Single-residue edits to an antibody Fv against a thioredoxin domain-containing protein

The target was a thioredoxin domain-containing protein from Bacillales, possibly a single domain of it. The site combined a helical stretch with neighbouring loops. All structures and outcomes were model predictions, so experiments might show different effects on binding.

Target sequence: MQDWTKEKQLEERILQEEKLALYFYTPLCGTCQLAGRMLEIAEQAVPRFPYAKANLNYVPQMAEKYQIESVPCLLLLKNGKAIDKVYAFQSVPALFEKLSSF

Starting design: VH: EVQLVQSGAEVKKPGSSVKVSCKASGYTFSDYFISWVRQAPGQGLEWMGEIKLRLDRAYYAQKFQGRVTITADESTSTAYMELSSLRSEDTAVYYCARREELISGLIYWGQGTLVTVSS VL: NFMLTQPHSVSESPGKTVTISCTRSSGDIRSGYVQWYQQRPGSAPTTVIYRNNQRPSGVPDRFSGSIDSSSNSASLTISGLKTEDEADYYCQSSKLSRYQLVFGGGTKLTVL

The predicted pose of the binder on its target:
Amino acid sequence: MQDWTKEKQLEERILQEEKLALYFYTPLCGTCQLAGRMLEIAEQAVPRFPYAKANLNYVPQMAEKYQIESVPCLLLLKNGKAIDKVYAFQSVPALFEKLSSF
Amino acid sequence: EVQLVQSGAEVKKPGSSVKVSCKASGYTFSDYFISWVRQAPGQGLEWMGEIKLRLDRAYYAQKFQGRVTITADESTSTAYMELSSLRSEDTAVYYCARREELISGLIYWGQGTLVTVSS
Amino acid sequence: NFMLTQPHSVSESPGKTVTISCTRSSGDIRSGYVQWYQQRPGSAPTTVIYRNNQRPSGVPDRFSGSIDSSSNSASLTISGLKTEDEADYYCQSSKLSRYQLVFGGGTKLTVL
């Protein structure tokens, strides 16, 4: 999973991908480390589109743009438009189902 | 040791502006947010806005949009809050406070700066 | 946008336990961490609870925080009350999508 925290033109980079799984976290988020590991496992099972992560502290405009209410947050994006927004990762099987149907 | 030291008390006339400083020490200034919170006499805490130096971006509470300007100077590790078009109801203690990140609150507080607006 | 509602005042005797509530008006209380600040008269606020239930260094373990999703609220619980606990207490949360911090109205705790 690529780290896009320092991407200079994050919004343009997002638009370059027909399909994208974009994961937002913060270092002080108590559940984000586990959520990130779960997503890395699911990525290995569904490697059909790019996966990226970003520390929301450095891209706070994304919270307003995509109406992110909490972290961890996984966005499933088609051409920059969020078609799904996942806060409760619950389990690797649950993530796998969402990613497989994306 | 993290410290936030604010400028001294001010007495202002209605219609003027005030600029309060907040000097930070004991940490990497650009890595955190500095929030500004005020408290009118006998009232509760009211968030005014904040800045993260690394982003050079300030965010403001809707109530203060257009009257408040929050800035920072990395070379002096100092944040500033300027409030314009002062009114008597702007009489308050103004606090700066460090916010760790977007999902956290305010852990380290300055000592407060009393601003009195009177004719 | 949302509000955090606290009782105006609470009182309890030394050695007893008090709970101060903080109810969120709209949206889920769990969508943002809740902090609690203590403010003694004439002093700057200090943080007694952050991230719902964590204590900063130097805060006694008789201070605890909790979240109740069924009532959409947070609570600060102070056990073994001491006279020095007499202060104003504020809860605070955030609306991440609007980049806003929201304070509760504050609760005056009297220890008699």
């Amino acid at each position: 999973m690529q780290d896009w925290t320092k991407e200079k033109q994050l919004e343009e980079r997002i638009l370059q991908e027909e399909k994208l799984a974009l994961y937002f976290y913060t270092p002080l988020c108590g559940t984000c480390q586990l959520a990130g590991r779960m997503l890395e496992i699911a990525e290995q099972a569904v490697p059909r589109f790019p996966y990226a992560k970003a520390n929301l502290n450095y891209v706070p405009q994304m919270a307003e743009k995509y109406q992110i209410e909490s972290v961890p947050c996984l966005l499933l994006l088609k051409n920059g438009k969020a078609i799904d927004k996942v806060y409760a990762f619950q389990s690797v099987p649950a993530l796998f189902e969402k990613l497989s149907s994306f | 040791e993290v410290q936030l030291v604010q400028s001294g008390a001010e007495v202002k006339k209605p219609g003027s502006s005030v600029k309060v400083s907040c000097k930070a020490s004991g940490y990497t200034f650009s890595d955190y947010f500095i929030s500004w919170v005020r408290q009118a006499p006998g009232q509760g805490l009211e968030w005014m806005g904040e800045i993260k130096l690394r982003l050079d971006r300030a965010y403001y509470a809707q109530k203060f949009q257009g009257r408040v300007t929050i800035t920072a100077d990395e070379s002096t590790s100092t944040a500033y809050m300027e409030l314009s078009s002062l009114r008597s109801e702007d009489t308050a203690v103004y606090y700066c406070a460090r916010r760790e990140e977007l999902i956290s609150g305010l852990i380290y507080w300055g000592q407060g700066t009393l601003v009195t607006v009177s004719s | 946008n949302f509000m955090l509602t606290q009782p105006h005042s609470v009182s309890e005797s030394p050695g007893k336990t008090v709970t101060i509530s903080c109810t969120r008006s709209s949206g889920d209380i769990r969508s943002g961490y809740v902090q609690w600040y203590q403010q003694r008269p004439g002093s700057a606020p200090t943080t007694v609870i952050y991230r719902n239930n964590q204590r900063p260094s130097g805060v006694p373990d008789r201070f605890s925080g909790s979240i109740d999703s069924s009532s959409n609220s947070a609570s600060l619980t102070i056990s073994g009350l001491k006279t020095e606990d007499e202060a104003d207490y504020y809860c605070q949360s955030s609306k991440l999508s609007r980049y806003q911090l929201v304070f509760g109205g504050g609760t005056k705790l009297t220890v008699l």

Residues were numbered sequentially along each chain, not by an antibody scheme. Initially, heavy-chain CDR-H2 lay against target Tyr58 and Pro60, while CDR-H3 reached from the helical stretch to the loop carrying target Thr26, Leu28 and Cys29. Light-chain CDR-L3 covered target Gln67 to Ser70. Each candidate was made from and compared with the working design, the best up to that point.

Light-chain p.Gln100Ser left the ranking about unchanged. Neither residue at this CDR-L3 position made steady contact with the target. Neighbouring light-chain Tyr99 gained packing against target Gln61 and Glu64 and a hydrogen bond to the latter, without evident benefit, and the edit was not kept.

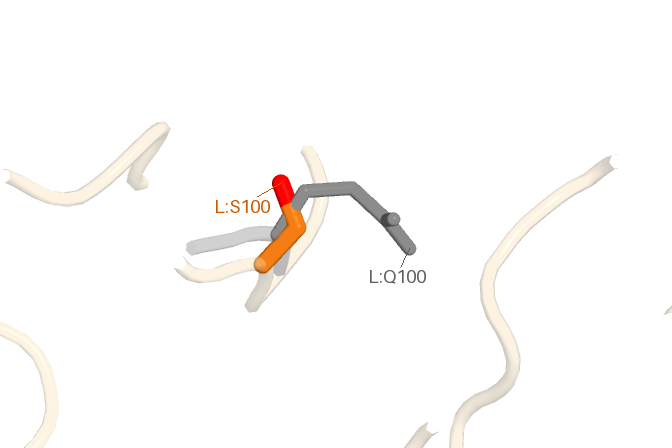
Light-chain p.Gln100Ser is shown with the old side chain gray and the new one orange, with no target residue (blue in close-ups) near enough to draw. Here and below, any dashes link polar atoms that lie close in one sampled model; the discussion ignores those that don't recur across predictions.

Heavy-chain p.Leu102Tyr ranked far lower. The CDR-H3 leucine had nestled against target Leu56, Asn57 and Pro60, with its backbone hydrogen-bonded to Asn57. The candidate could not be placed reliably on the target, suggesting that a rigid aromatic ring fitted this helical surface poorly.

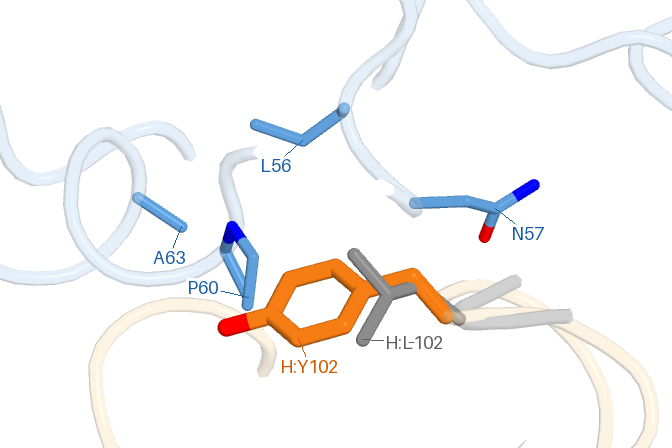
Heavy-chain p.Leu102Tyr is shown with target Leu56, Asn57, Pro60 and Ala63.

Light-chain p.Ser97Glu lowered the ranking. In CDR-L3, the serine had rested against target Gln67, formed a backbone-to-backbone hydrogen bond with Ile68 and hydrogen-bonded to Glu69. Glutamate left the pose uncertain, perhaps because a long, charged side chain was hard to accommodate so close to that loop.

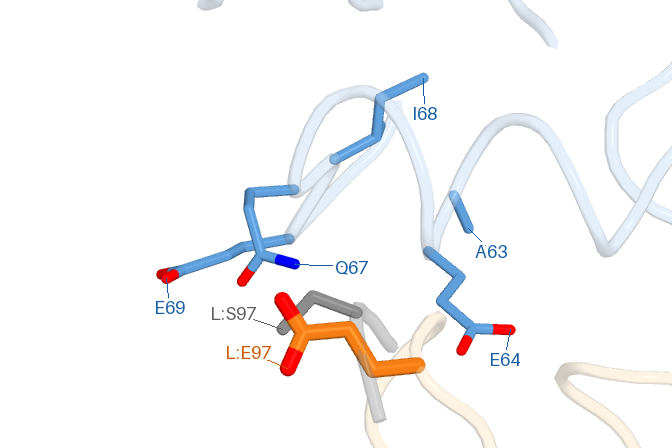
Light-chain p.Ser97Glu appears beside target Glu64, Gln67, Ile68 and Glu69.

With heavy-chain p.Leu102Trp, the candidate ranked far lower. No dependable arrangement replaced the leucine's fit against target Leu56, Asn57 and Pro60. Tryptophan offered more nonpolar surface, so shape probably mattered here more than hydrophobicity alone.

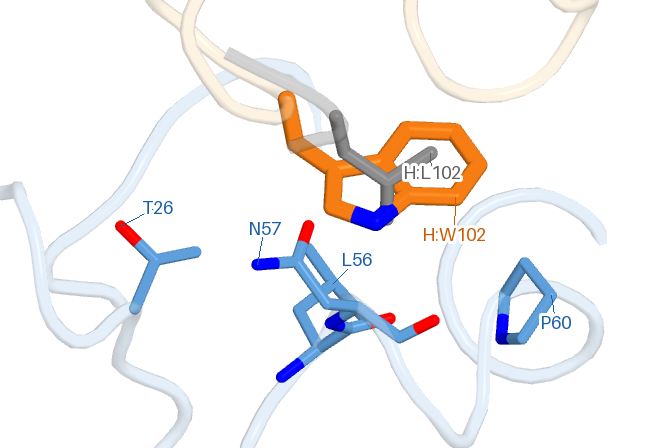
Target Thr26, Leu56, Asn57 and Pro60 are drawn around heavy-chain p.Leu102Trp.

Light-chain p.Gly32Met ranked higher and became the working design. The CDR-L1 glycine had made no steady contact, and methionine only grazed target Glu69, but the backbone of adjacent light-chain Ser31 gained a hydrogen bond to target Ser70. Replacing a flexible glycine may have helped by settling the loop against the target.

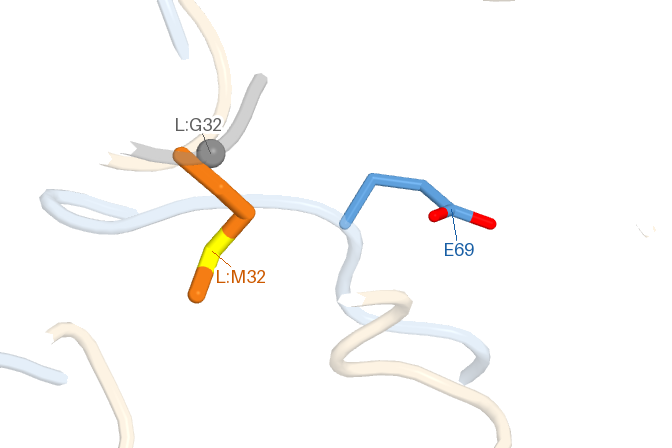
Light-chain p.Gly32Met is shown near target Glu69.

Light-chain p.Ser97Ile ranked about level with the working design and was not carried forward. Isoleucine lay against target Gln67, Ile68 and Glu69 without the serine's hydrogen bonds. Light-chain Lys95 also lost its salt bridge to target Glu69, light-chain Leu96 its packing with target Ile68, and heavy-chain Glu101 its packing with target Asn57. The isoleucine's broader contact may have offset these losses.

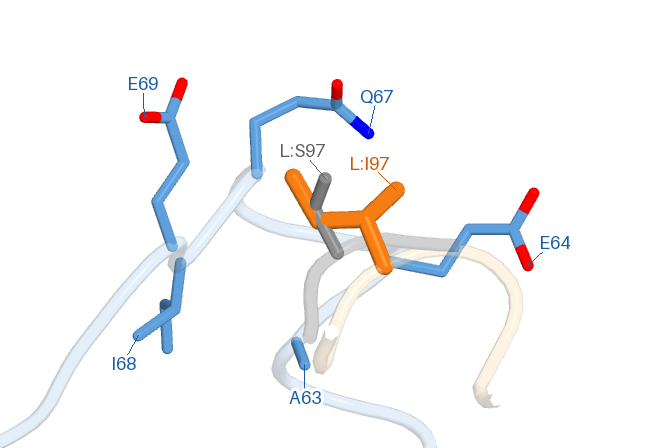
Light-chain p.Ser97Ile appears with target Gln67, Ile68 and Glu69.

Heavy-chain p.Glu101Asn produced a lower-ranking candidate. The CDR-H3 glutamate had hydrogen-bonded to target Thr26, Asn57 and the backbone of Leu28 while packing against them. With asparagine, the Fv adopted a different pose in which this residue met target Ala45. The shorter, neutral side chain probably could not sustain the polar network between loop and helix.

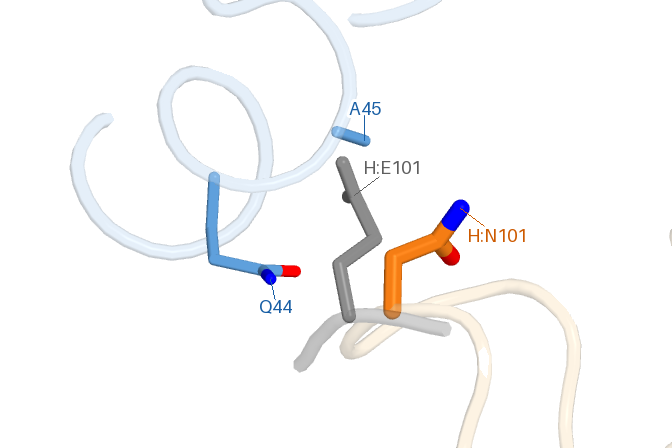
Heavy-chain p.Glu101Asn is shown with target Gln44 and Ala45, with the old binder laid onto the new pose.

After light-chain p.Leu96Thr, the ranking was far lower. This CDR-L3 leucine had spanned target Leu56 and Ala63 in the helical stretch and Ile68, Glu69 and Ser70 in the loop. Threonine gave no trustworthy pose, plausibly because it lacked the reach and nonpolar surface to fill that space.

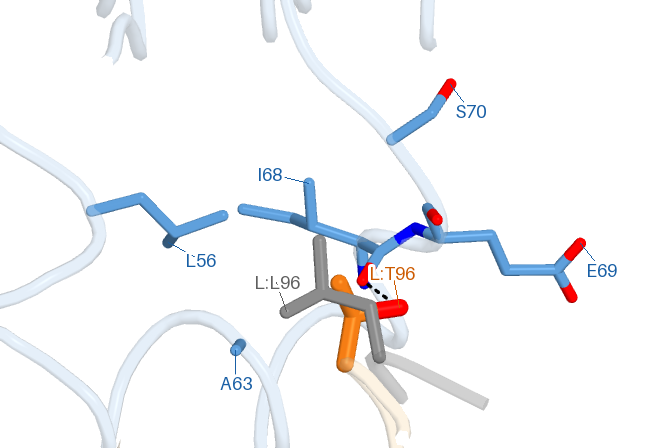
Target Leu56, Ala63, Ile68, Glu69 and Ser70 are drawn around light-chain p.Leu96Thr.

Heavy-chain p.Ile103Pro also ranked far lower. The isoleucine had covered target Leu28, Cys29 and Val71, whereas the candidate's placement was unresolved. Proline may have both removed hydrophobic packing and constrained the CDR-H3 backbone beside other contacting residues.

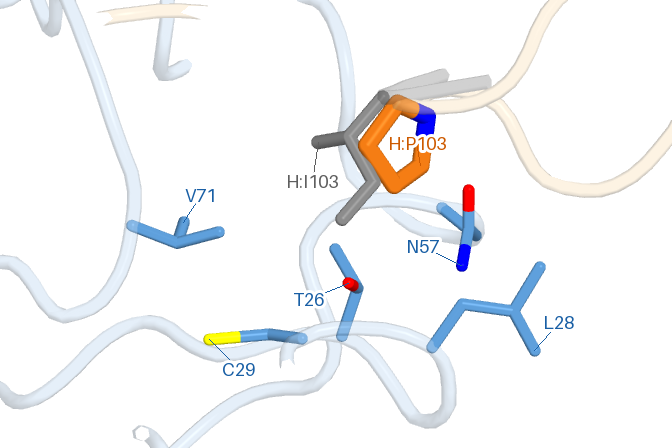
Heavy-chain p.Ile103Pro is overlaid on the earlier pose, with target Leu28, Cys29 and Val71.

The candidate carrying light-chain p.Leu96Val ranked far lower. Leucine had reached target Leu56, Ala63 and Ile68 to Ser70, but valine yielded no reliable complex. Since nonpolar valine fared like threonine, their shared short, beta-branched shape was a likelier cause than polarity.

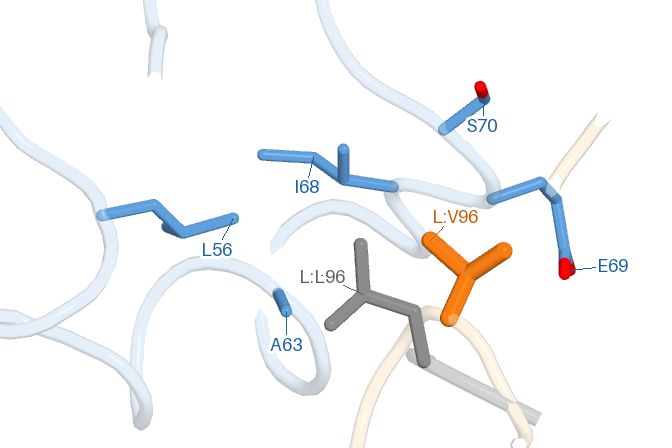
Light-chain p.Leu96Val is overlaid on the earlier pose, with target Leu56, Ala63, Ile68, Glu69 and Ser70.

Light-chain p.Tyr99Met ranked higher and joined light-chain p.Gly32Met in the working design. Both residues at this CDR-L3 position sat against target Pro60, so the contacts did not explain the gain. A flexible methionine might have conformed more easily to the proline ring.

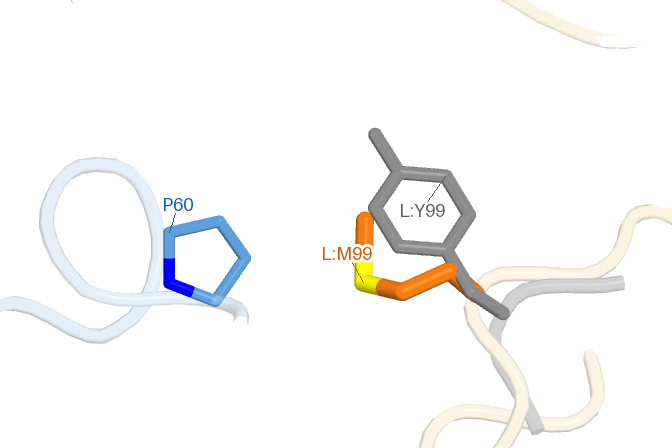
Light-chain p.Tyr99Met is shown beside target Pro60.

Heavy-chain p.Glu101Val sent the ranking far lower. Valine's side chain could not reproduce the glutamate's hydrogen bonds to target Thr26, Asn57 and the Leu28 backbone, and no convincing pose emerged. Together with the asparagine result, this suggested a need for both length and a strong hydrogen-bond acceptor.

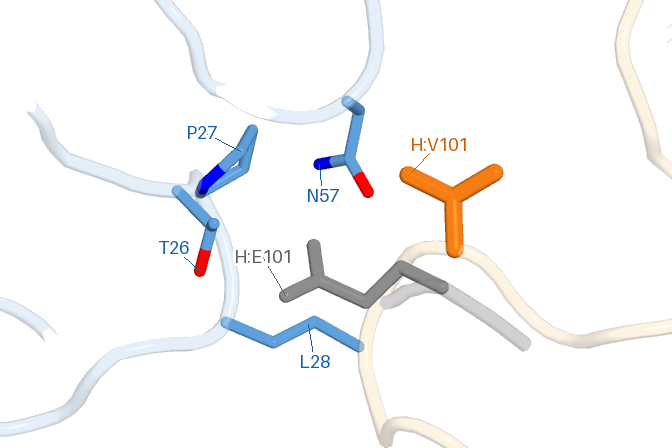
Heavy-chain p.Glu101Val is overlaid on the earlier pose, with target Thr26, Pro27, Leu28 and Asn57.

With light-chain p.Ser97Lys, the candidate ranked lower. Lysine gave up the serine's contacts with target Gln67, Ile68 and Glu69 and found no steady partner, despite the acidic residues nearby. The salt bridge from light-chain Lys95 to target Glu69 also disappeared, although the isoleucine candidate had tolerated that loss.

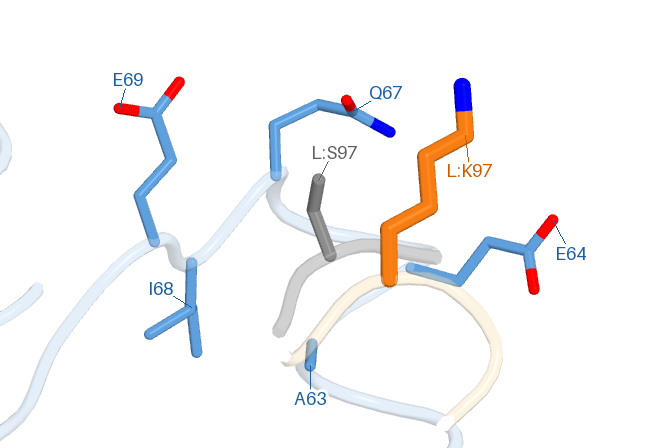
Light-chain p.Ser97Lys appears with target Glu64, Gln67, Ile68 and Glu69.

Light-chain p.Ser97Glu, now applied to the updated working design, again ranked lower. Glutamate merely brushed target Glu64 in place of the serine's loop contacts, and light-chain Lys95 lost its salt bridge. Because both charges fared poorly while isoleucine was tolerated, loss of close packing by a long, charged residue seemed a better explanation than repulsion alone.

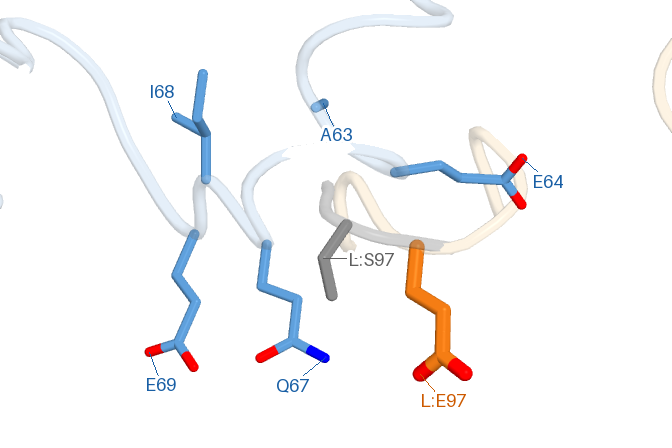
Light-chain p.Ser97Glu is shown with target Ala63, Glu64, Gln67, Ile68 and Glu69.

Heavy-chain p.Leu102Ser gave a far lower ranking. Small, polar serine offered little to replace the leucine's packing against target Leu56, Asn57 and Pro60, and the pose was again uncertain. Taken with the aromatic candidates, this pointed to a preference for a medium-sized aliphatic side chain.

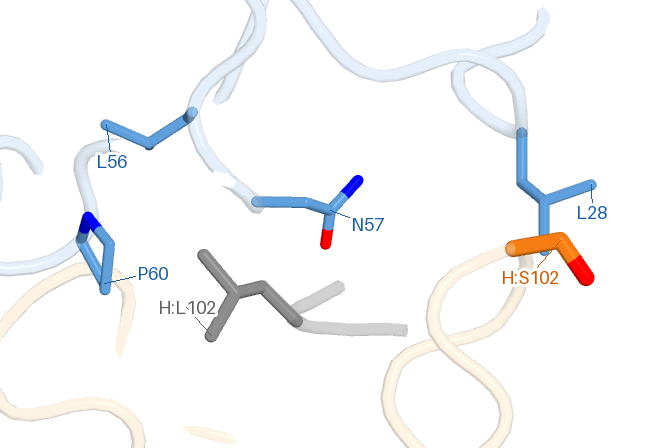
Heavy-chain p.Leu102Ser is overlaid on the earlier pose, with target Leu28, Leu56, Asn57 and Pro60.

Heavy-chain p.Lys52Ile ranked higher and was added to the working design. The CDR-H2 lysine had only skimmed target Asn57 and Tyr58, whereas isoleucine packed against Pro60. A compact hydrophobic residue probably suited this nonpolar patch better than a charge with no partner on the target.

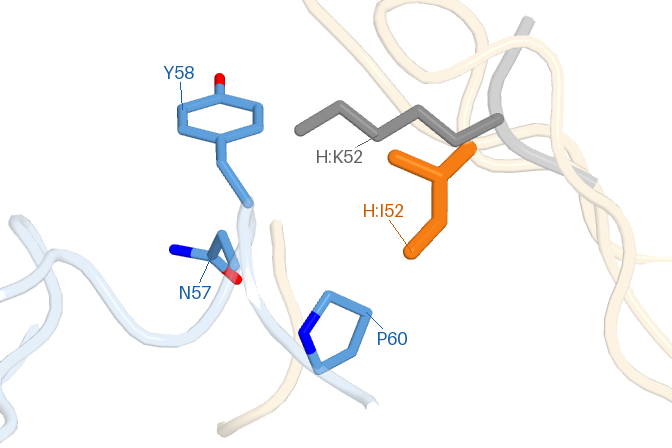
Heavy-chain p.Lys52Ile appears beside target Asn57, Tyr58 and Pro60.

Light-chain p.Leu96Tyr ranked lower. Tyrosine retained the contacts with target Leu56, Ile68, Glu69 and Ser70, and added packing against Val71 and a hydrogen bond to its backbone. However, heavy-chain Ile52 exchanged target Pro60 for Tyr58, heavy-chain Leu102 lost target Pro60, and heavy-chain Glu101 stopped packing against target Thr26. The larger ring seemed to gain local contacts at the expense of the heavy chain's fit.

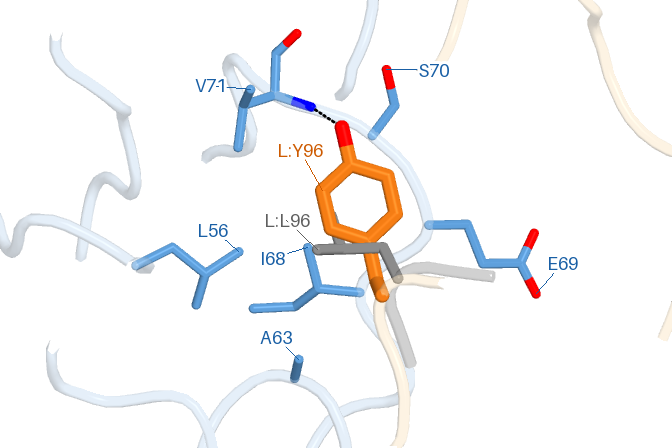
Light-chain p.Leu96Tyr is shown with target Leu56, Ile68, Glu69, Ser70 and Val71.

The best design overall carried light-chain p.Gly32Met + p.Tyr99Met and heavy-chain p.Lys52Ile. It ranked far higher than the start, and its interface was predicted with confidence.

Final design: VH: EVQLVQSGAEVKKPGSSVKVSCKASGYTFSDYFISWVRQAPGQGLEWMGEIILRLDRAYYAQKFQGRVTITADESTSTAYMELSSLRSEDTAVYYCARREELISGLIYWGQGTLVTVSS VL: NFMLTQPHSVSESPGKTVTISCTRSSGDIRSMYVQWYQQRPGSAPTTVIYRNNQRPSGVPDRFSGSIDSSSNSASLTISGLKTEDEADYYCQSSKLSRMQLVFGGGTKLTVL

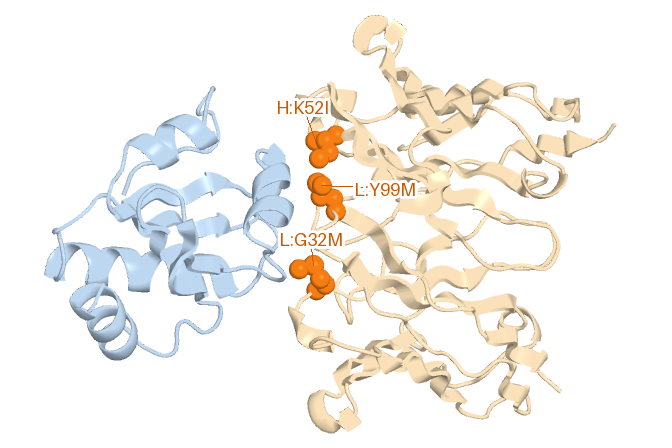
The final complex is shown with the target pale blue, the binder pale orange and the side chains that differ from the start as orange spheres.

The predictions favored an interface carried by CDR-H3 and CDR-L3. Heavy-chain Glu101 supplied a long hydrogen-bond acceptor for target Thr26, Asn57 and the Leu28 backbone. Heavy-chain Leu102 provided an aliphatic fit to the helical stretch, heavy-chain Ile103 covered target Leu28, Cys29 and Val71, and light-chain Leu96 bridged target Leu56 and the Ile68 loop. Around that core, the predictions preferred nonpolar heavy-chain Ile52 and light-chain Met99 against target Pro60, methionine over glycine at light-chain position 32, and uncharged serine or isoleucine at light-chain position 97. They disfavored shorter or aromatic replacements for either core leucine, shorter neutral residues at heavy-chain position 101, proline at heavy-chain position 103, and long side chains of either charge at light-chain position 97.